Improving a minibinder against a nuclear transport factor 2 family protein

The target was a nuclear transport factor 2 family protein from Allomuricauda, possibly a single domain of it: MGKIRISKQIILFIGVIAITSCASSTDQKQLDKEMVLQTLKKFDDAVIERDEATLNALTATNLSYGHSSGKIQEKAEFVDDVVNGSFQFVSITNDNQSVNISENVAIVRHILSADATNAGQPAKVHIGIIMVFQLDENDKMVLLARQAYRLPS

The starting design was an 85-residue minibinder: SEEERIERLIELLEELIEADGDKERIINQILDVLDDALEDDDTSDEFYRVAKELDRFLYPLKDYGSVGDMEKVLRRFINEFRSVQ

Computed backbone of the complex, before any changes:
């Protein structure tokens, strides 16, 4: 029962405290619907405004951005296409929106309607959308994936 | 060759302007030529730039269609490709 037994108990207790303190320091932000919808709004506004800095901040490094034509873009191509491409959104409306959250991931579905231009000519958008948002390792909400699909006639 | 690709693109763009139907088939043929040109290290900077611009114009047409004056835009691209030659 001497000093060695007490020292071993103190070391184990200190080790438990340190482990608990490290675990507490790694607690992550919880994802909620309001956060997802605010990020979606910022993303849509950045698309309309062709805001490169905001588009880069709101998209994952491994972004997968799919179009209804079957084209899939990585982050760099997506951002460059929005900023410098011939197609430009003028306004965006998201209808029939749903948000399903599982841990740090959110799945958003809606019908996107938009006025746009393509090389200066008027265009209209009416299309189905699925988007996957996640909290990254820095507790930033980013778009991980998006797929557009044609709606039934 | 680059010259053969340019001539093929001009031909397909003229076909697209005159098409009454089956525009998606013609667009896909144009995109196939563009994909080859954009992946080819020997493509000139001038041709690459115009090819990239056309590629960026055509994909939204596949996604959403067009409601504007598509012929005006397509004839602009024909003129740009002729100036590359």
């Amino acid at each position: 029962m001497g000093k060695i037994r007490i020292s071993k108990q103190i070391i184990l207790f200190i080790g438990v405290i340190a482990i608990t303190s490290c675990a507490s320091s790694t607690d992550q932000k919880q994802l909620d619907k309001e956060m997802v919808l605010q990020t979606l709004k910022k993303f849509d506004d950045a698309v309309i405004e062709r805001d490169e800095a905001t588009l880069n901040a709101l998209t994952a490094t491994n972004l997968s951005y799919g179009h209804s034509s079957g084209k899939i873009q990585e982050k760099a191509e997506f951002v460059d296409d929005v900023v410098n491409g011939s197609f430009q959104f003028v306004s965006i409306t998201n209808d029939n929106q749903s948000v399903n959250i599982s841990e740090n991931v959110a799945i958003v579905r809606h019908i996107l309607s938009a006025d746009a231009t393509n090389a200066g000519q008027p265009a209209k958008v009416h299309i189905g959308i699925i988007m996957v948002f996640q909290l990254d390792e820095n507790d930033k909400m980013v778009l991980l994936a998006r797929q557009a699909y044609r709606l039934p006639s | 060759s680059e010259e053969e690709r340019i001539e093929r693109l001009i031909e397909l763009l003229e076909e697209l302007i005159e098409a009454d139907g089956d525009k998606e088939r013609i667009i896909n043929q144009i995109l196939d030529v563009l994909d080859d040109a954009l992946e080819d290290d020997d493509t000139s900077d001038e041709f690459y730039r115009v090819a990239k611009e056309l590629d960026r114009f055509l994909y939204p047409l596949k996604d959403y269609g067009s409601v504007g004056d598509m012929e005006k835009v397509l004839r602009r691209f024909i003129n740009e490709f002729r100036s590359v030659q």

The site on the target combined a polar stretch (His67, Ser68, Ser69 and Lys71), the acidic Asp80 and Asp81, a hydrophobic patch (Phe87, Val125 and Ile127), and a segment from Asn118 to Ala123. The binder met it mainly through its third helix and the loop that follows. All structures here were predicted, and every statement about binding rests on scoring their interfaces, not on measurement.

The first variant, R56Y+Y59S+K62P, was a far poorer predicted binder than the starting design. It could not be placed reliably on the target, so its contacts were unknown. Originally, binder Arg56 had formed salt bridges with target Asp80 and Asp81, while binder Tyr59 and Lys62 lay against target Lys71 and Ser69. Proline may also have disturbed the third helix, but the effects could not be separated.

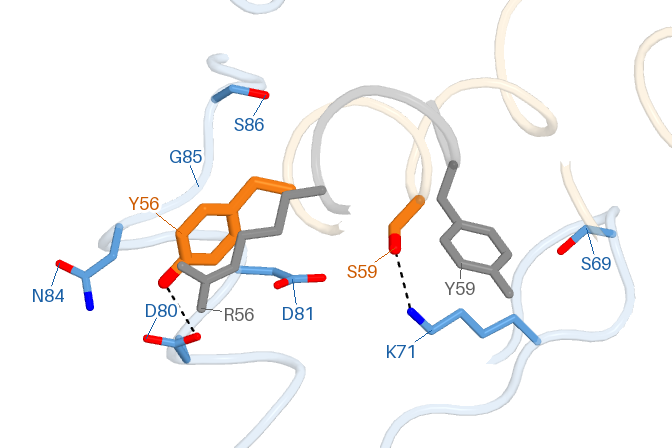
R56Y and Y59S near target Lys71, Asp80 and Asp81, with old side chains in gray, new ones in orange and target residues in blue. These views use one predicted model apiece and draw its polar contacts as dashes; the text goes by what most predictions agree on, which may be fewer bonds.

N28D+Y59W+V67P was expected to enhance affinity and became the running best. At binder position 59, the larger tryptophan ring kept tyrosine's contact with target Lys71 and also reached Ser69. In the binder's loop, Val67 had only grazed target Pro122 and Ala123, whereas proline rested against Asn118 and Gln121. Binder position 28, in the second helix, made no lasting contact either way. The added packing may have outweighed the loss of salt bridges to target Lys71 and Asp81, though no single mutation could be credited.

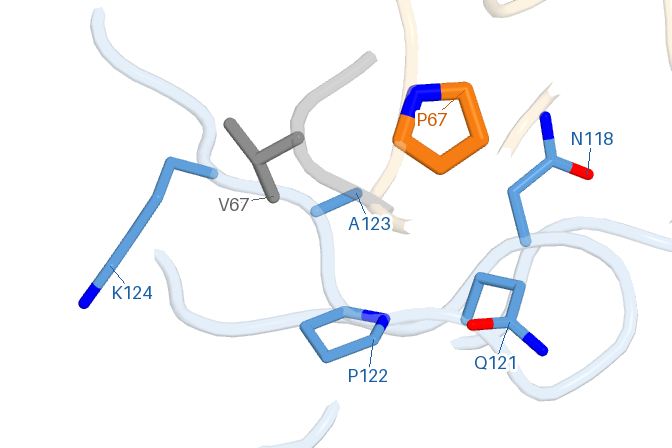
V67P beside target Asn118, Gln121, Pro122 and Ala123.

Built on that design, Y64M+P67M+G68F was far inferior by the score. Binder Tyr64 had covered target Phe87, Val125 and Ile127; methionine kept Phe87 but otherwise shifted to Asn118 and Ala123. Binder Met67 lost target Gln121, while binder Phe68 kept the backbone hydrogen bond to target Pro122 and added packing there. Poorer coverage of the hydrophobic patch was one plausible cause.

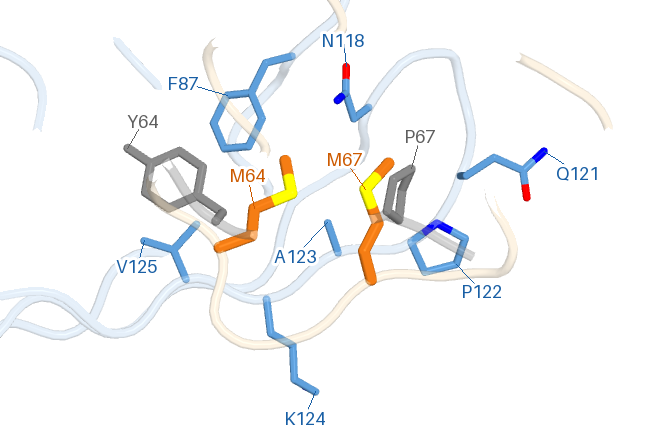
Y64M and P67M with target Phe87, Asn118, Gln121 and Val125.

Y64L alone was expected to reduce affinity greatly. Leucine reached only target Val125, losing Phe87 and Ile127. Hydrophobic character was apparently not enough, and the length and flat face of an aromatic ring seemed better suited to spanning this patch.

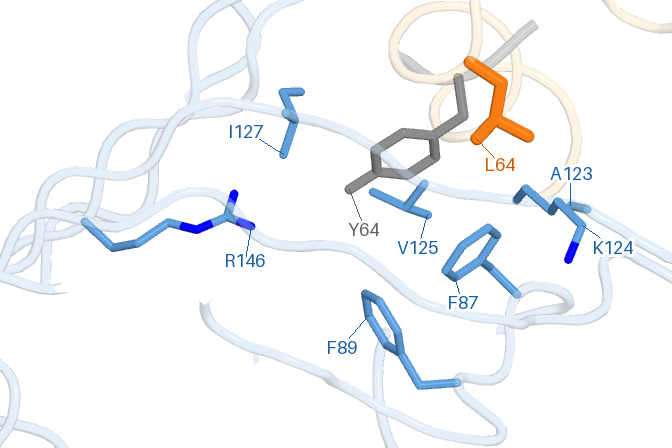
Y64L facing target Phe87, Val125 and Ile127.

W59Y+K62W+D69T gave a much poorer predicted binder. The restored binder Tyr59 contacted target His67 and Lys71 and hydrogen-bonded to Gln73 and Asp81. Binder Trp62 spread over target Ser68, Ser69 and Arg150, and binder Thr69, like the aspartate before it, hardly reached target Gln121. Meanwhile, binder Asp63 lost its packing on target His67 and its bond to the Ser69 backbone. The new contacts may have come at the expense of better ones.

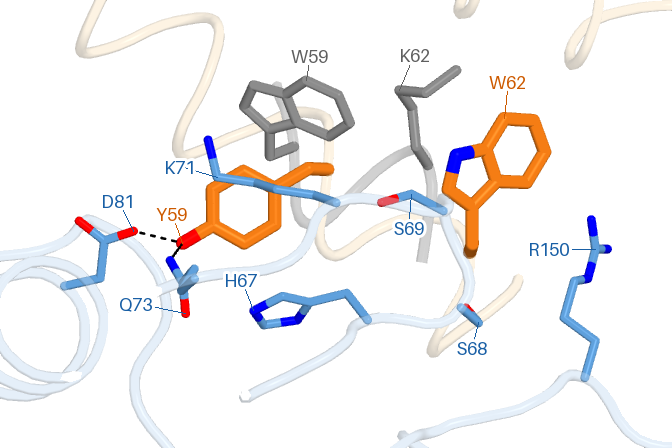
W59Y and K62W among target His67, Ser69, Lys71 and Arg150.

R56M was inferior to the running best by the score. Binder Arg56 had paired with target Asp80 and lain along Asn84 and Gly85. Methionine still touched Asp80 and Gly85 but, being uncharged, could not form the salt bridge, which probably contributed to the decline.

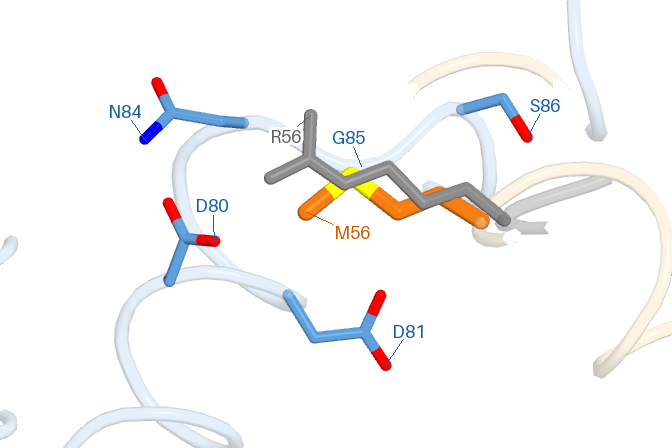
R56M near target Asp80, Asn84 and Gly85.

With R56H, predicted affinity fell sharply. Histidine touched target Gly85 and made a backbone hydrogen bond to Ser86, but lost Asp80 and Asn84. Shorter than arginine and mostly neutral, it probably lacked both the reach and the charge to replace that interaction.

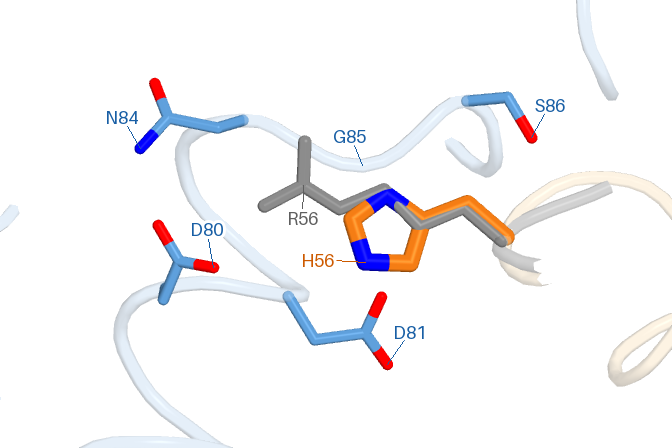
R56H near target Asp80, Gly85 and Ser86.

P60G produced a far poorer predicted binder. The ring of binder Pro60 had sat against target Phe87, which glycine scarcely touched. Removing the side chain likely left this hydrophobic surface less covered, and may have made the third helix more flexible.

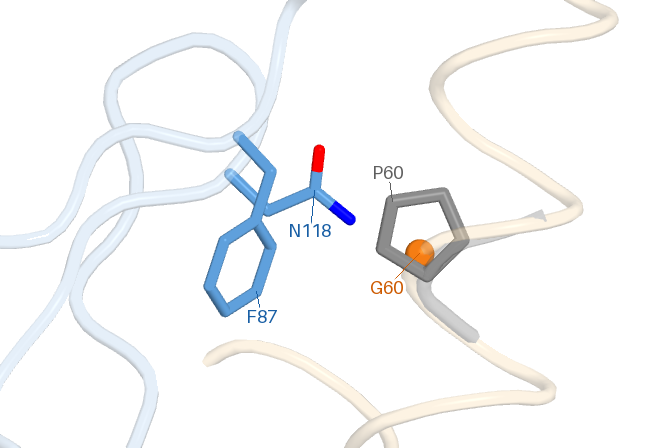
P60G opposite target Phe87 and Asn118.

D69E was expected to reduce affinity. Either acid at this binder loop position only brushed target Gln121, so direct contacts did not explain the result. Nearby, binder Pro67 lost target Asn118 and binder Gly68 lost its backbone bond to target Pro122, suggesting that the loop had shifted.

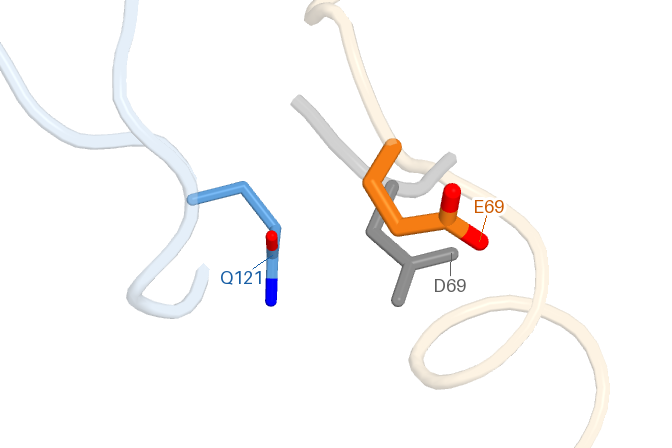
D69E next to target Gln121.

The reversion P67V left predicted affinity about unchanged, and the running best kept its proline. Valine now lay against target Asn118 and Gln121 just as proline did. The earlier gain therefore probably owed more to Y59W or N28D, of which only the tryptophan steadily contacted the target.

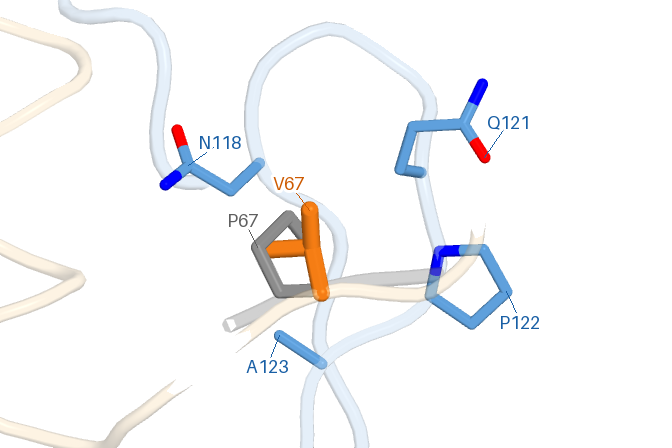
P67V beside target Asn118 and Gln121, with the old binder laid onto the new pose.

L61F was far inferior by the score. Both leucine and phenylalanine at this position in the binder's third helix made only marginal contact with target Asn118. Contacts changed elsewhere, with binder Arg56 leaving target Asn84 and binder Pro67 leaving target Asn118, so the bulky ring may have altered how the helix was seated.

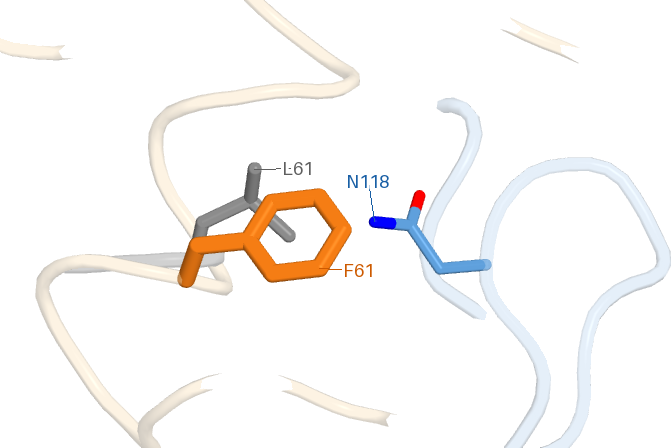
L61F near target Asn118.

R56S+W59M+P60G came out about level with the running best and was not carried forward. Binder Ser56 gave up the salt bridge but hydrogen-bonded to target Asp81 and the Ser86 backbone, while binder Lys52 took over the pairing with target Asp80. Binder Met59 lay against target His67 and Lys71, and binder Gly60 again scarcely met target Phe87. Since P60G alone had been so costly, the rearranged contacts seem to have compensated, an example of how a mutation's effect can depend on its neighbors.

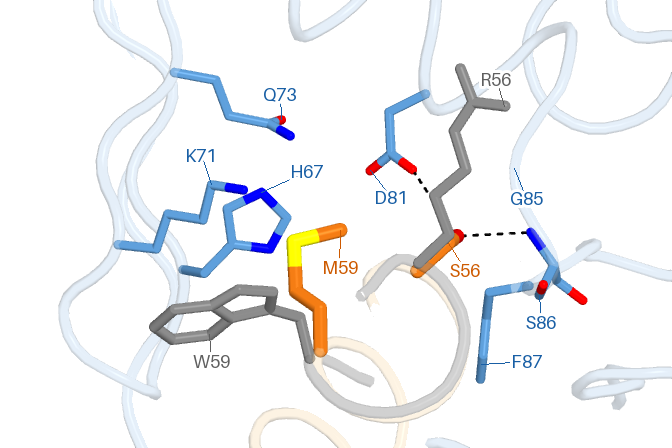
R56S and W59M with target His67, Lys71, Asp81 and Ser86.

For R56E+F57E+W59A, the expectation was a large reduction in affinity. No dependable binding arrangement emerged. The mutations put a negative charge where the binder had faced target Asp80, and removed the rings that had covered target Asn118 and Ala119 (binder Phe57) and target Ser69 and Lys71 (binder Trp59). Repulsion and lost packing could both have contributed.

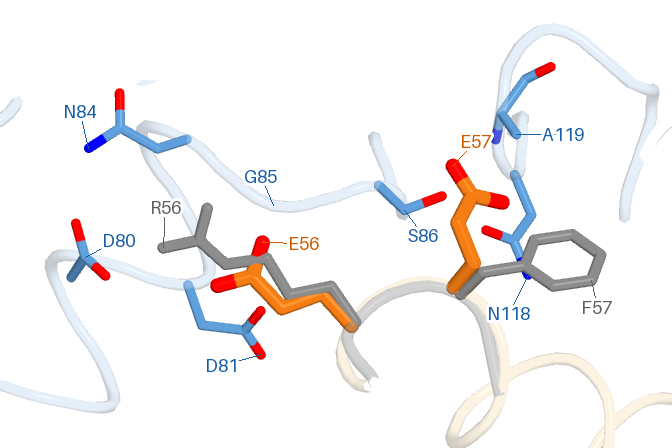
R56E and F57E near target Asp80, Asp81, Asn118 and Ala119, with the variant laid onto the earlier design's pose.

F57E+W59A+D63N was also a much poorer predicted binder, and its position on the target was again uncertain. Besides removing the same rings, it neutralized binder Asp63, which had hydrogen-bonded to target His67, Ser68 and Ser69. Asparagine replaces an acceptor oxygen with a donor group and might fit that network less well, but it was not tested alone.

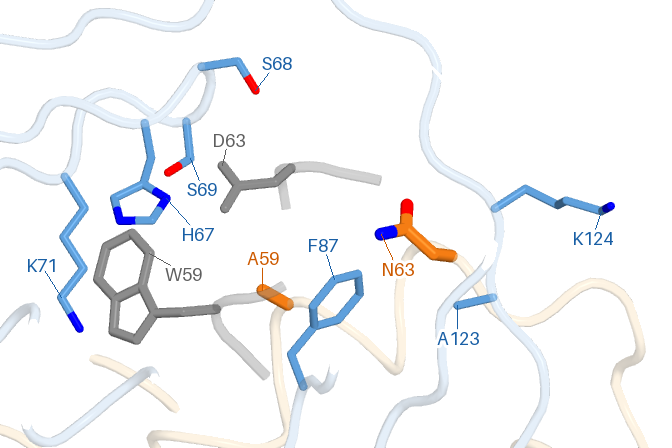
D63N and W59A near target His67, Ser68, Ser69 and Lys71, with the variant laid onto the earlier design's pose.

R56D+K62M+D69R proved far inferior by the score. Binder Asp56 offered only a backbone hydrogen bond to target Ser86, and brought a like charge toward Asp80 and Asp81. Binder Met62 made backbone bonds to target Ser68 and Arg150 but lost lysine's packing on Ser69, while binder Arg69 stayed at the fringe of target Gln121. The charge reversal at position 56 was a reasonable suspect, though not an isolated one.

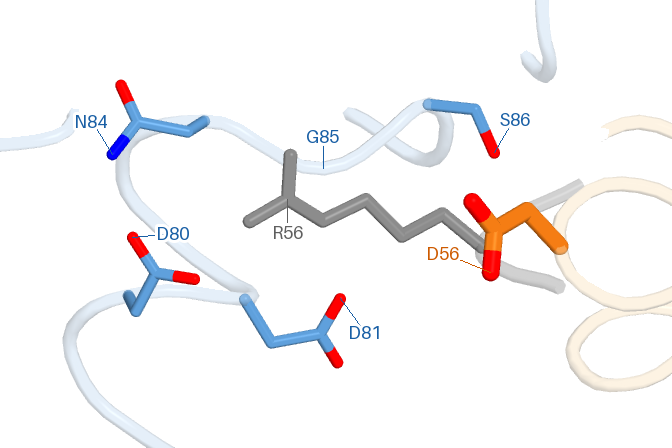
R56D near target Asp80, Asp81 and Ser86.

F57E by itself was expected to reduce affinity substantially. Glutamate kept the backbone hydrogen bond to target Asn118 and touched Ser86 and Ala119, but lost phenylalanine's packing on Asn118. Partly burying a carboxylate without a positive partner is usually costly, which may also help explain the combinations that contained this mutation.

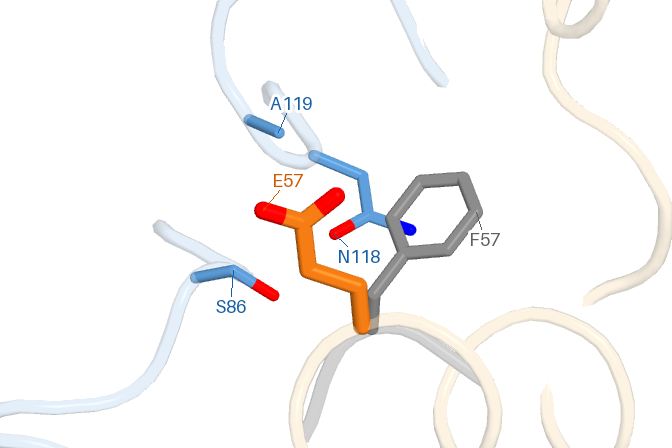
F57E with target Ser86, Asn118 and Ala119.

L61I yielded a better predicted binder and became the running best. Like leucine, isoleucine only skimmed target Asn118, and binder Asp63 merely switched from its side chain to its backbone in bonding to target Ser68. These contacts did not account for the gain. Given the result with phenylalanine, side-chain size and shape here may have influenced packing within the binder.

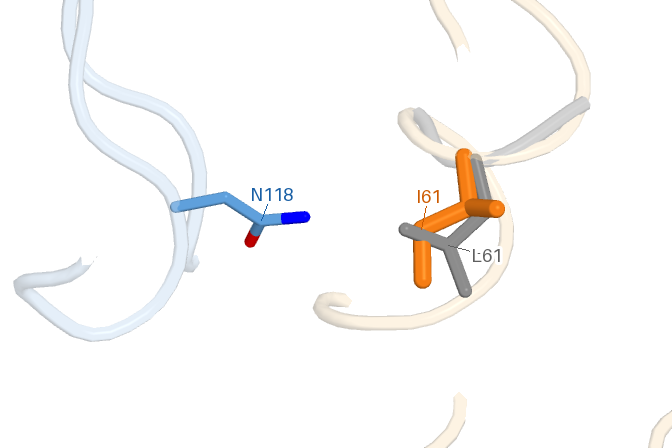
L61I near target Asn118.

The best design overall carried N28D+Y59W+L61I+V67P, had a confidently predicted interface, and was superior to the start by the score: SEEERIERLIELLEELIEADGDKERIIDQILDVLDDALEDDDTSDEFYRVAKELDRFLWPIKDYGSPGDMEKVLRRFINEFRSVQ

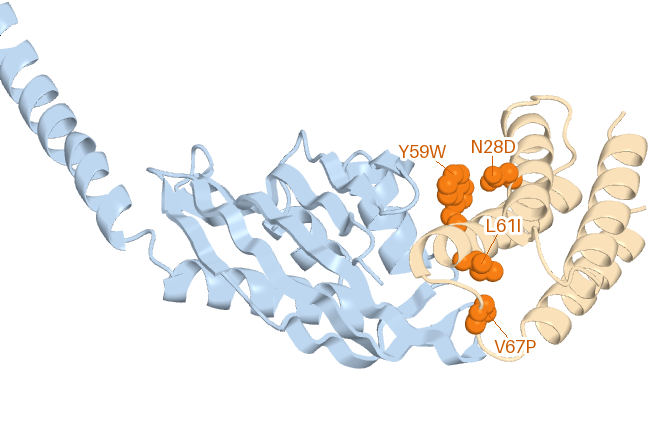
The final complex, with the target in pale blue, the binder in pale orange and the side chains that differ from the start as orange spheres.

Against this target, the predictions favor an interface carried by the binder's third helix. Tyr64 and Pro60 cover the hydrophobic patch around target Phe87, an aromatic Phe57 lies on target Asn118 and Ala119, and a broad Trp59 spans target Ser69 and Lys71. Binder Asp63 supplies hydrogen bonds to the target's polar stretch, and binder Arg56 gives target Asp80 a positive partner. Behind these contacts, the predictions prefer isoleucine at binder position 61, accept proline or valine at 67, and favor aspartate over glutamate at 69.

The predictions argue against leucine at binder position 64, phenylalanine at 61, glutamate at 57 and, on the evidence of combinations only, acidic residues at 56. They also disfavor giving up binder Arg56 or Pro60 unless neighboring changes supply contacts to make up for the loss.